# Reading a nanobody interface with a PilZ domain protein

The target is a PilZ domain-containing protein from Priestia. Its binding site combines an N-terminal loop, several strands, a short turn and one face of a helix.

Target sequence: MQYRRNEGFRFQFEKPVKGLFSIIRRNGKQVQSRSGSVTVIDISPNGLRLQSPLELPIETNQKIEISVSFTINSTKLSYKGTILWKRPVQESFQYGISLENEEDERQEIIDEIKLYQKRLKKE

Starting nanobody: QLQLVESGGGLVQAGGSLRLSCTASGSTDNMGWFRQGPGKEREFVASIYGSIGFTYYVDSVKGRFTISRDNAKNTLYLQMNSLKSEDTAVYYCVADSFLSPPGYSHWGKGTRVTVSS

A model of the two together, with the target as the first chain:
């Protein structure tokens, strides 16, 4: 049985999940930034992988904290997190995000994923 | 290059217990267990997220299996109690290296559990 690479404990969306992000802190200091468009590629209770054509100017040893919002089913979800890494993928960039989630937010993510799978899978 | 080595599998009678271990060669973020029974697709069993240890289980093992980790030893455990013949499978340790790109999952080679009825 062939197992797909990169699958593990993160749920990968089959339909694009569009969202918005903004930078809220840079090296611990609050900042104001405009919102940017992202696609949420995969999600777990403690992490996101985002893709965007926007190249964030993330320099070595910078800590960038973001707020990200998106809707999986019908409820707008909003979380804060730290950018862990960036890599180019074709004409875009992927970003790994560590989420600052409490237990109820982690459970919210699990519940949304279960509902999504139930609603869309599967015909 | 994260390496995962499982141990603790074996033959056990139904109703018995086994404890699986998985030692990682370095620090990990999320870890867990998948299994593949004879003629079945690989399925999720249990996971533990982050250093504070949020856990999640597939319904069929809730109350019988307990996942835990010892961060000082880089070791993941699965305590399996009240084993059933349906638990017969190869059990795989899985870890995310999400802390650096590209964030691939890493898989062990597996350890076989056989539950005789």
């Amino acid at each position: 049985m062939q197992y797909r690479r990169n699958e593990g404990f993160r749920f990968q969306f089959e339909k694009p999940v569009k969202g918005l992000f903004s930078i809220i802190r840079r090296n611990g200091k609050q900042v104001q930034s405009r919102s940017g468009s992202v696609t949420v590629i995969d999600i777990s209770p403690n992490g996101l992988r985002l893709q965007s054509p926007l190249e964030l100017p993330i320099e070595t040893n910078q800590k960038i904290e973001i707020s990200v919002s998106f809707t999986i089913n019908s409820t707008k979800l909003s979380y804060k997190g730290t950018i862990l890494w960036k890599r180019p993928v074709q004409e875009s960039f992927q970003y790994g995000i560590s989420l600052e989630n409490e237990e109820d937010e982690r459970q919210e993510i699990i519940d949304e994923i279960k509902l999504y799978q139930k609603r869309l899978k599967k015909e | 290059q994260l390496q995962l080595v499982e141990s603790g599998g074996g033959l056990v009678q139904a109703g018995g217990s086994l404890r699986l271990s998985c030692t990682a060669s370095g620090s990990t973020d999320n870890m867990g267990w998948f299994r593949q029974g004879p003629g079945k697709e690989r399925e999720f069993v249990a996971s533990i997220y982050g250093s504070i240890g949020f856990t999640y289980y597939v319904d069929s093992v809730k109350g019988r299996f307990t996942i835990s980790r010892d961060n000082a030893k880089n070791t993941l455990y699965l305590q399996m109690n009240s084993l059933k013949s349906e638990d017969t499978a190869v059990y795989y340790c899985v870890a995310d290296s999400f802390l650096s790109p590209p964030g691939y999952s890493h898989w062990g080679k597996g350890t076989r559990v056989t539950v005789s009825s």

All structures and binding outcomes here are predictions from modeled complexes, not measurements. Numbering runs sequentially along each chain rather than following an antibody scheme. Each candidate adds a binder mutation to the parent sequence, the best design so far, and is compared with it.

## Ser105Thr

What does an extra methyl group do at position 105?

Result: Predicted affinity is much higher, and this candidate becomes the parent sequence. Serine grazes target Glu7 and Gly8, while threonine lies lightly against target Phe9 and Arg10. Elsewhere, binder Phe44 gains packing with target Gly8, and binder Phe98 with target Arg49. The benefit may come from a better overall seating, since threonine's own contacts are slight.

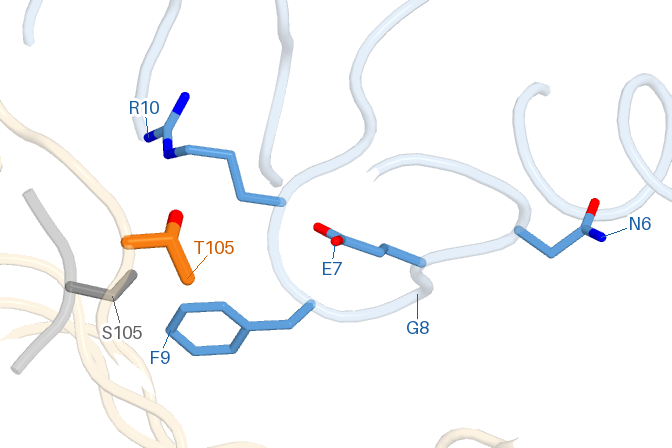
Ser105Thr beside target residues Asn6 to Arg10, with the old side chain gray, the new one orange and the target blue. Here and below, any dashes link polar atoms that lie close in one sampled model; the text counts only contacts that most of the models share.

## Val94Thr

Can threonine stand in for the similarly shaped valine?

Result: The candidate is expected to be a much weaker binder. Valine rests against target Phe9, and with threonine the complex cannot be modeled confidently. A hydroxyl is probably costly to bury beside that nonpolar ring.

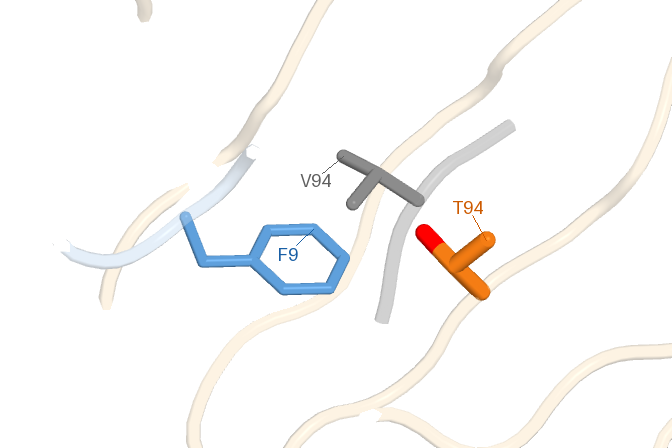
Val94Thr beside target Phe9.

## Asp96Lys

What follows from reversing the charge at position 96?

Result: Predicted affinity is far lower. Aspartate forms a salt bridge with target Arg10 and contacts target Phe9. The candidate has no reliable placement, but lysine would plausibly turn attraction to the arginine into repulsion.

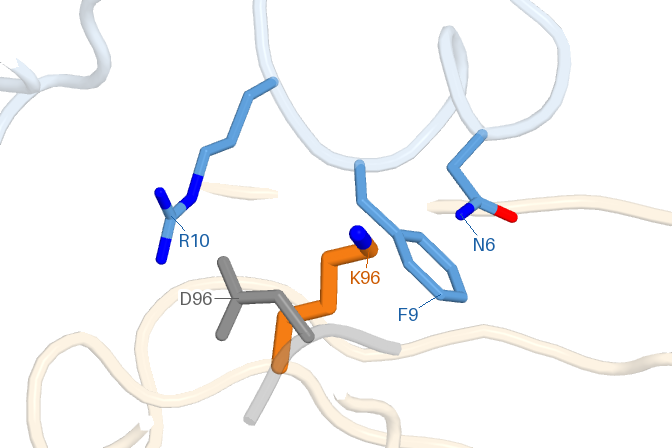
Asp96Lys with target Asn6, Phe9 and Arg10.

## Ser47Arg

How does a long, charged side chain fare in place of serine?

Result: A much weaker binder is expected. Serine only brushes target Phe9, and the arginine variant's position is uncertain. There may be too little room beside the target's N-terminal loop for so large a residue.

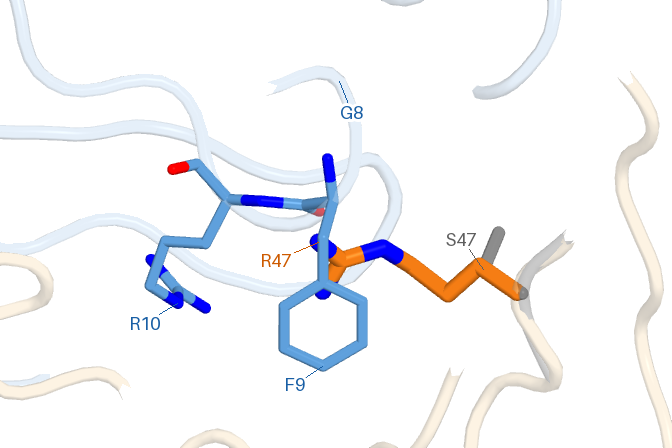
Ser47Arg laid onto the parent's pose, near target Gly8, Phe9 and Arg10.

## Phe98Asp

What if an acid replaces the aromatic ring at position 98?

Result: This mutation leaves predicted affinity far lower. Phenylalanine nestles among target Arg10, Leu48, Arg49, Leu84, Trp85 and Gly96, with a backbone hydrogen bond to Trp85. No dependable complex emerges with aspartate, suggesting that the nearby positive charges cannot compensate for lost packing.

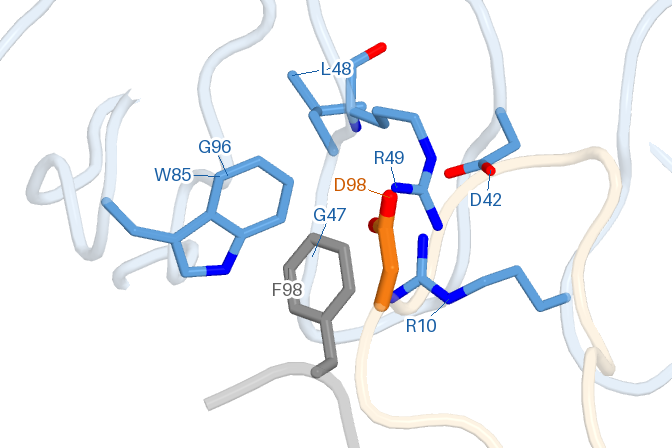
Phe98Asp overlaid on the parent's pose, among target Arg10, Leu48, Arg49 and Trp85.

## Phe98Ser

Does a small, neutral residue suit the same position?

Result: Serine is also expected to make a much weaker binder. Its binding geometry is unresolved, and it is too short to fill the ring's pocket on the target strands. Together, these substitutions point to the loss of hydrophobic bulk, rather than charge alone, as the likely problem.

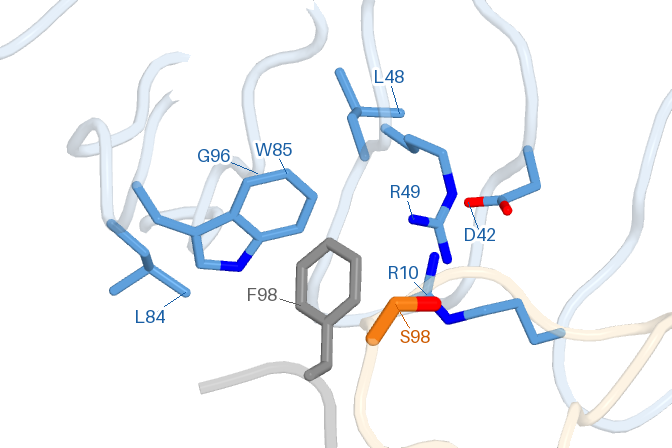
Phe98Ser placed on the parent's pose, among target Arg10, Leu48, Leu84 and Trp85.

## Leu99Tyr

What happens when leucine gives way to tyrosine?

Result: The candidate is expected to be a much stronger binder and becomes the parent sequence, retaining Ser105Thr. Both side chains lie against target Leu84. Binder Glu43 now meets target Arg5, and binder Tyr56 gains packing and a hydrogen bond with target Glu7, while binder Phe98 loses its packing against target Trp85. Closer engagement of the N-terminal loop may account for the gain, which the contact at position 99 alone does not explain.

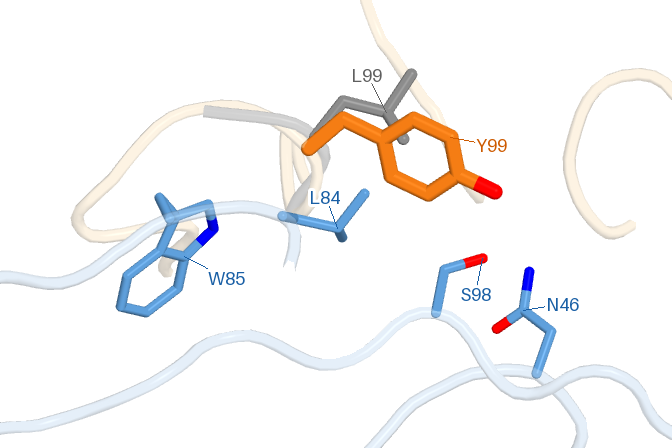
Leu99Tyr with target Asn46, Leu84, Trp85 and Ser98.

## Ile52Asp

How does a negative charge at position 52 affect the design?

Result: Predicted affinity is lower. Isoleucine skims Arg106 on the target helix, and aspartate forms a salt bridge with it. However, binder Phe44 and Tyr56 lose their contacts with target Glu7. The new charge pair apparently brings less than is given up at the loop.

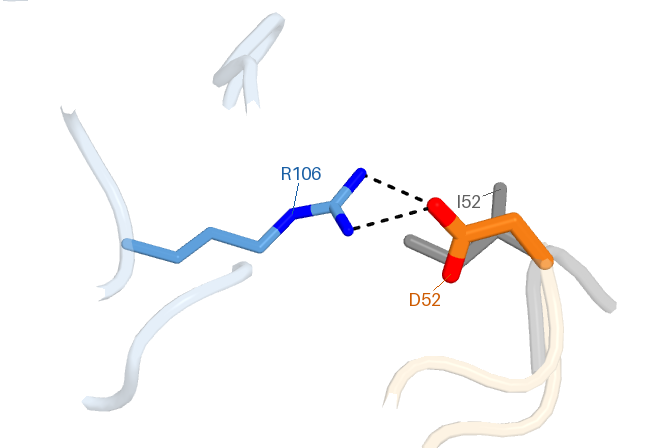
Ile52Asp beside target Arg106.

## Tyr49Asp

Can aspartate take tyrosine's place at position 49?

Result: The prediction is for a much weaker binder. Tyrosine hydrogen-bonds to the backbone of target Gly8 and leans on target Pro45 and Asn46. Aspartate yields no trustworthy arrangement, and probably lacks the reach and surface to link the loop and the turn.

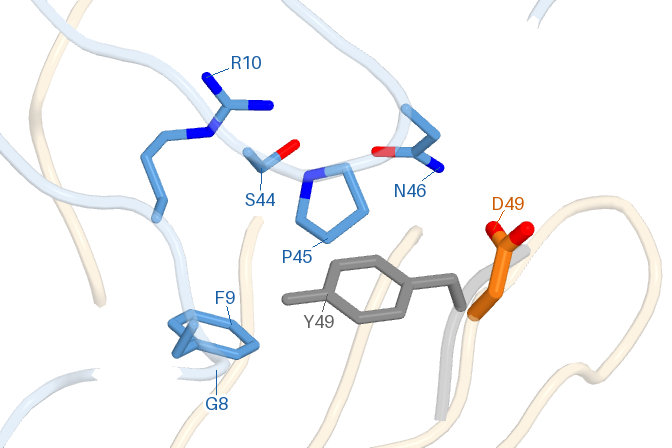
Tyr49Asp laid onto the parent's pose, near target Gly8, Pro45 and Asn46.

## Tyr56Arg

What comes of exchanging this tyrosine for arginine?

Result: Predicted affinity is much lower. Tyrosine hydrogen-bonds to target Glu7 and presses against target Glu7, Gly8 and Ile110. Arginine could in principle pair with the glutamate, but no convincing complex forms, so the ring's shape seems to matter.

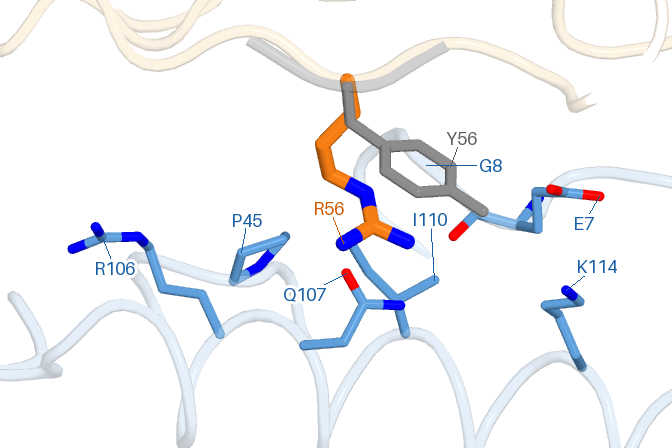
Tyr56Arg overlaid on the parent's pose, near target Glu7, Gly8, Ile110 and Lys114.

## Pro102Asp

How does the binder respond when proline becomes aspartate?

Result: It is expected to bind far more weakly. Proline sits against target Arg87 and makes a backbone hydrogen bond to target Arg49, and aspartate trades these for a salt bridge to Arg87. Some packing is gained elsewhere, but binder Phe98 loses target Leu48 and Arg49, and binder Glu43 loses target Arg5. Proline's rigidity may help hold binder Phe98 in its pocket.

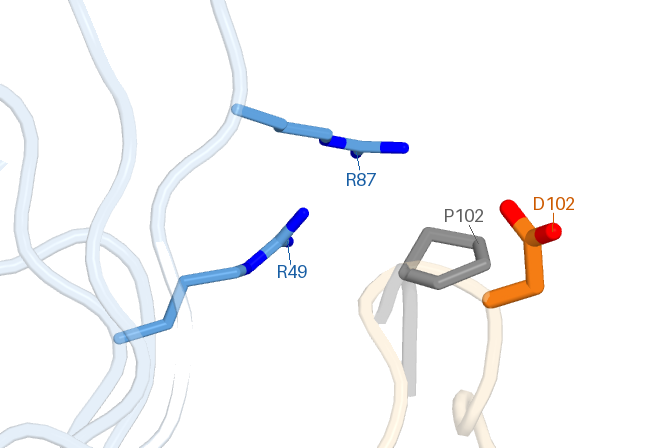
Pro102Asp with target Arg49 and Arg87.

## Thr105Ile

What does a larger, fully nonpolar residue do at position 105?

Result: Isoleucine gives lower predicted affinity. In the current parent sequence, threonine packs against target Phe9, while isoleucine also reaches target Arg10. Despite added packing elsewhere, binder Phe98 loses target Arg49, and binder Tyr104 loses its hydrogen bond to target Arg87. With serine and isoleucine both behind it, threonine may offer the best balance of size and polarity.

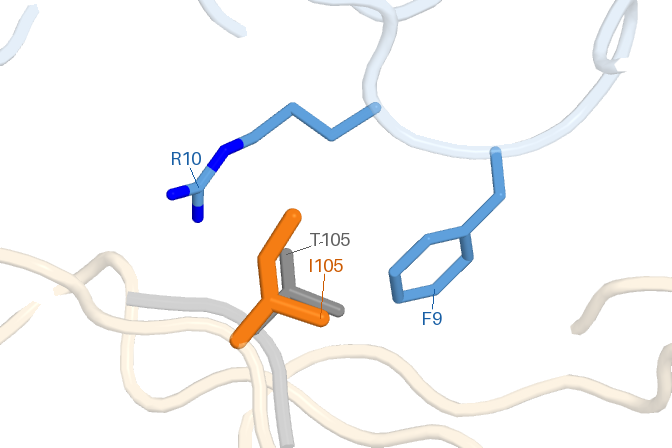
Thr105Ile beside target Phe9 and Arg10.

## Asp96Leu

Is an uncharged residue of similar shape an option at position 96?

Result: This candidate is expected to be a much weaker binder. Leucine cannot keep the salt bridge to target Arg10, and its complex is poorly defined. Alongside the lysine result, this suggests that the negative charge itself is valuable.

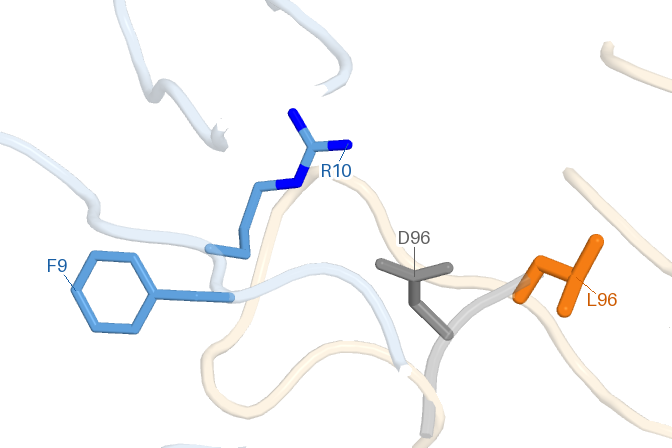
Asp96Leu beside target Phe9 and Arg10.

## Asn30Phe

What if an aromatic ring replaces the amide at position 30?

Result: Much lower affinity is predicted. Asparagine touches target Phe9 and hydrogen-bonds to target Asn46. Phenylalanine's side chain cannot make that bond and may crowd the site, though its placement is uncertain.

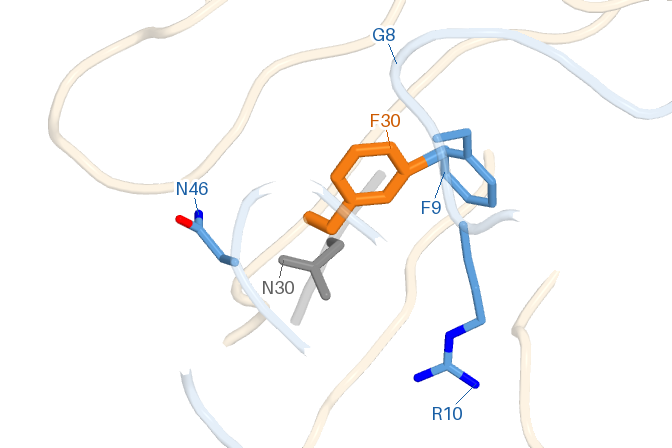
Asn30Phe with target Gly8, Phe9, Arg10 and Asn46.

## Tyr104Glu

How does glutamate compare with tyrosine at position 104?

Result: Predicted affinity is essentially unchanged, and the parent sequence keeps tyrosine. A hydrogen bond to target Arg87 gives way to a glancing contact with target Arg49. That bond may contribute little, or attraction to the nearby arginines may offset its loss.

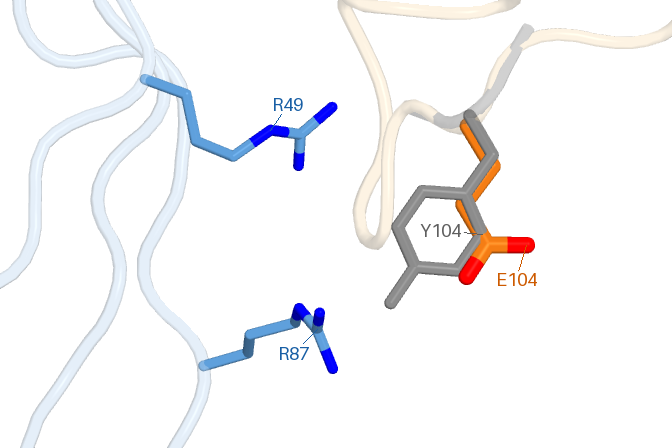
Tyr104Glu with target Arg49 and Arg87.

## Ser100Asn

What is the effect of a somewhat larger polar residue at position 100?

Result: The candidate is expected to be a far weaker binder. Serine makes only faint contact with target Trp85, and the asparagine variant cannot be placed with confidence. The contacts do not explain so large a loss.

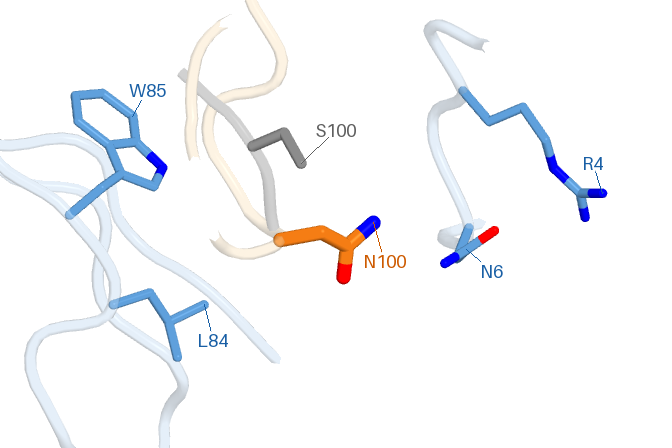
Ser100Asn with target Arg4, Asn6, Leu84 and Trp85.

## Ser105Thr + Leu99Tyr

The best design overall carries Ser105Thr + Leu99Tyr. Its predicted affinity is much higher than that of the starting nanobody, and its interface is modeled with confidence.

Final sequence: QLQLVESGGGLVQAGGSLRLSCTASGSTDNMGWFRQGPGKEREFVASIYGSIGFTYYVDSVKGRFTISRDNAKNTLYLQMNSLKSEDTAVYYCVADSFYSPPGYTHWGKGTRVTVSS

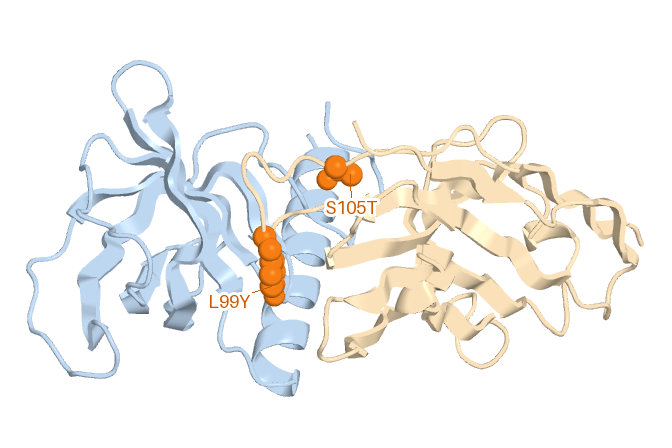
The final complex, with the target pale blue, the binder pale orange and the side chains of binder Tyr99 and Thr105 as orange spheres.

## What this target wants from a binder

The predictions favor a binder that holds the target's N-terminal loop and strands together. Around target Phe9, they prefer nonpolar Val94, compact Thr105 and the amide of Asn30 on the binder, with acidic Asp96 facing target Arg10. Against the strands, they favor the binder's aromatic Phe98 and Tyr99, followed by small Ser100 and rigid Pro102. Binder Tyr49 and Tyr56 supply both rings and hydrogen bonds, linking the target's loop to its turn and helix.

The same predictions argue against bulk at binder positions 30, 47 and 100, polarity at 94, and removing the acid at 96 or the rings at 49, 56 and 98. Position 104 tolerates glutamate. New salt bridges from positions 52 and 102 come with lost contacts elsewhere and lower predicted affinity, so an added interaction is best judged across the whole interface.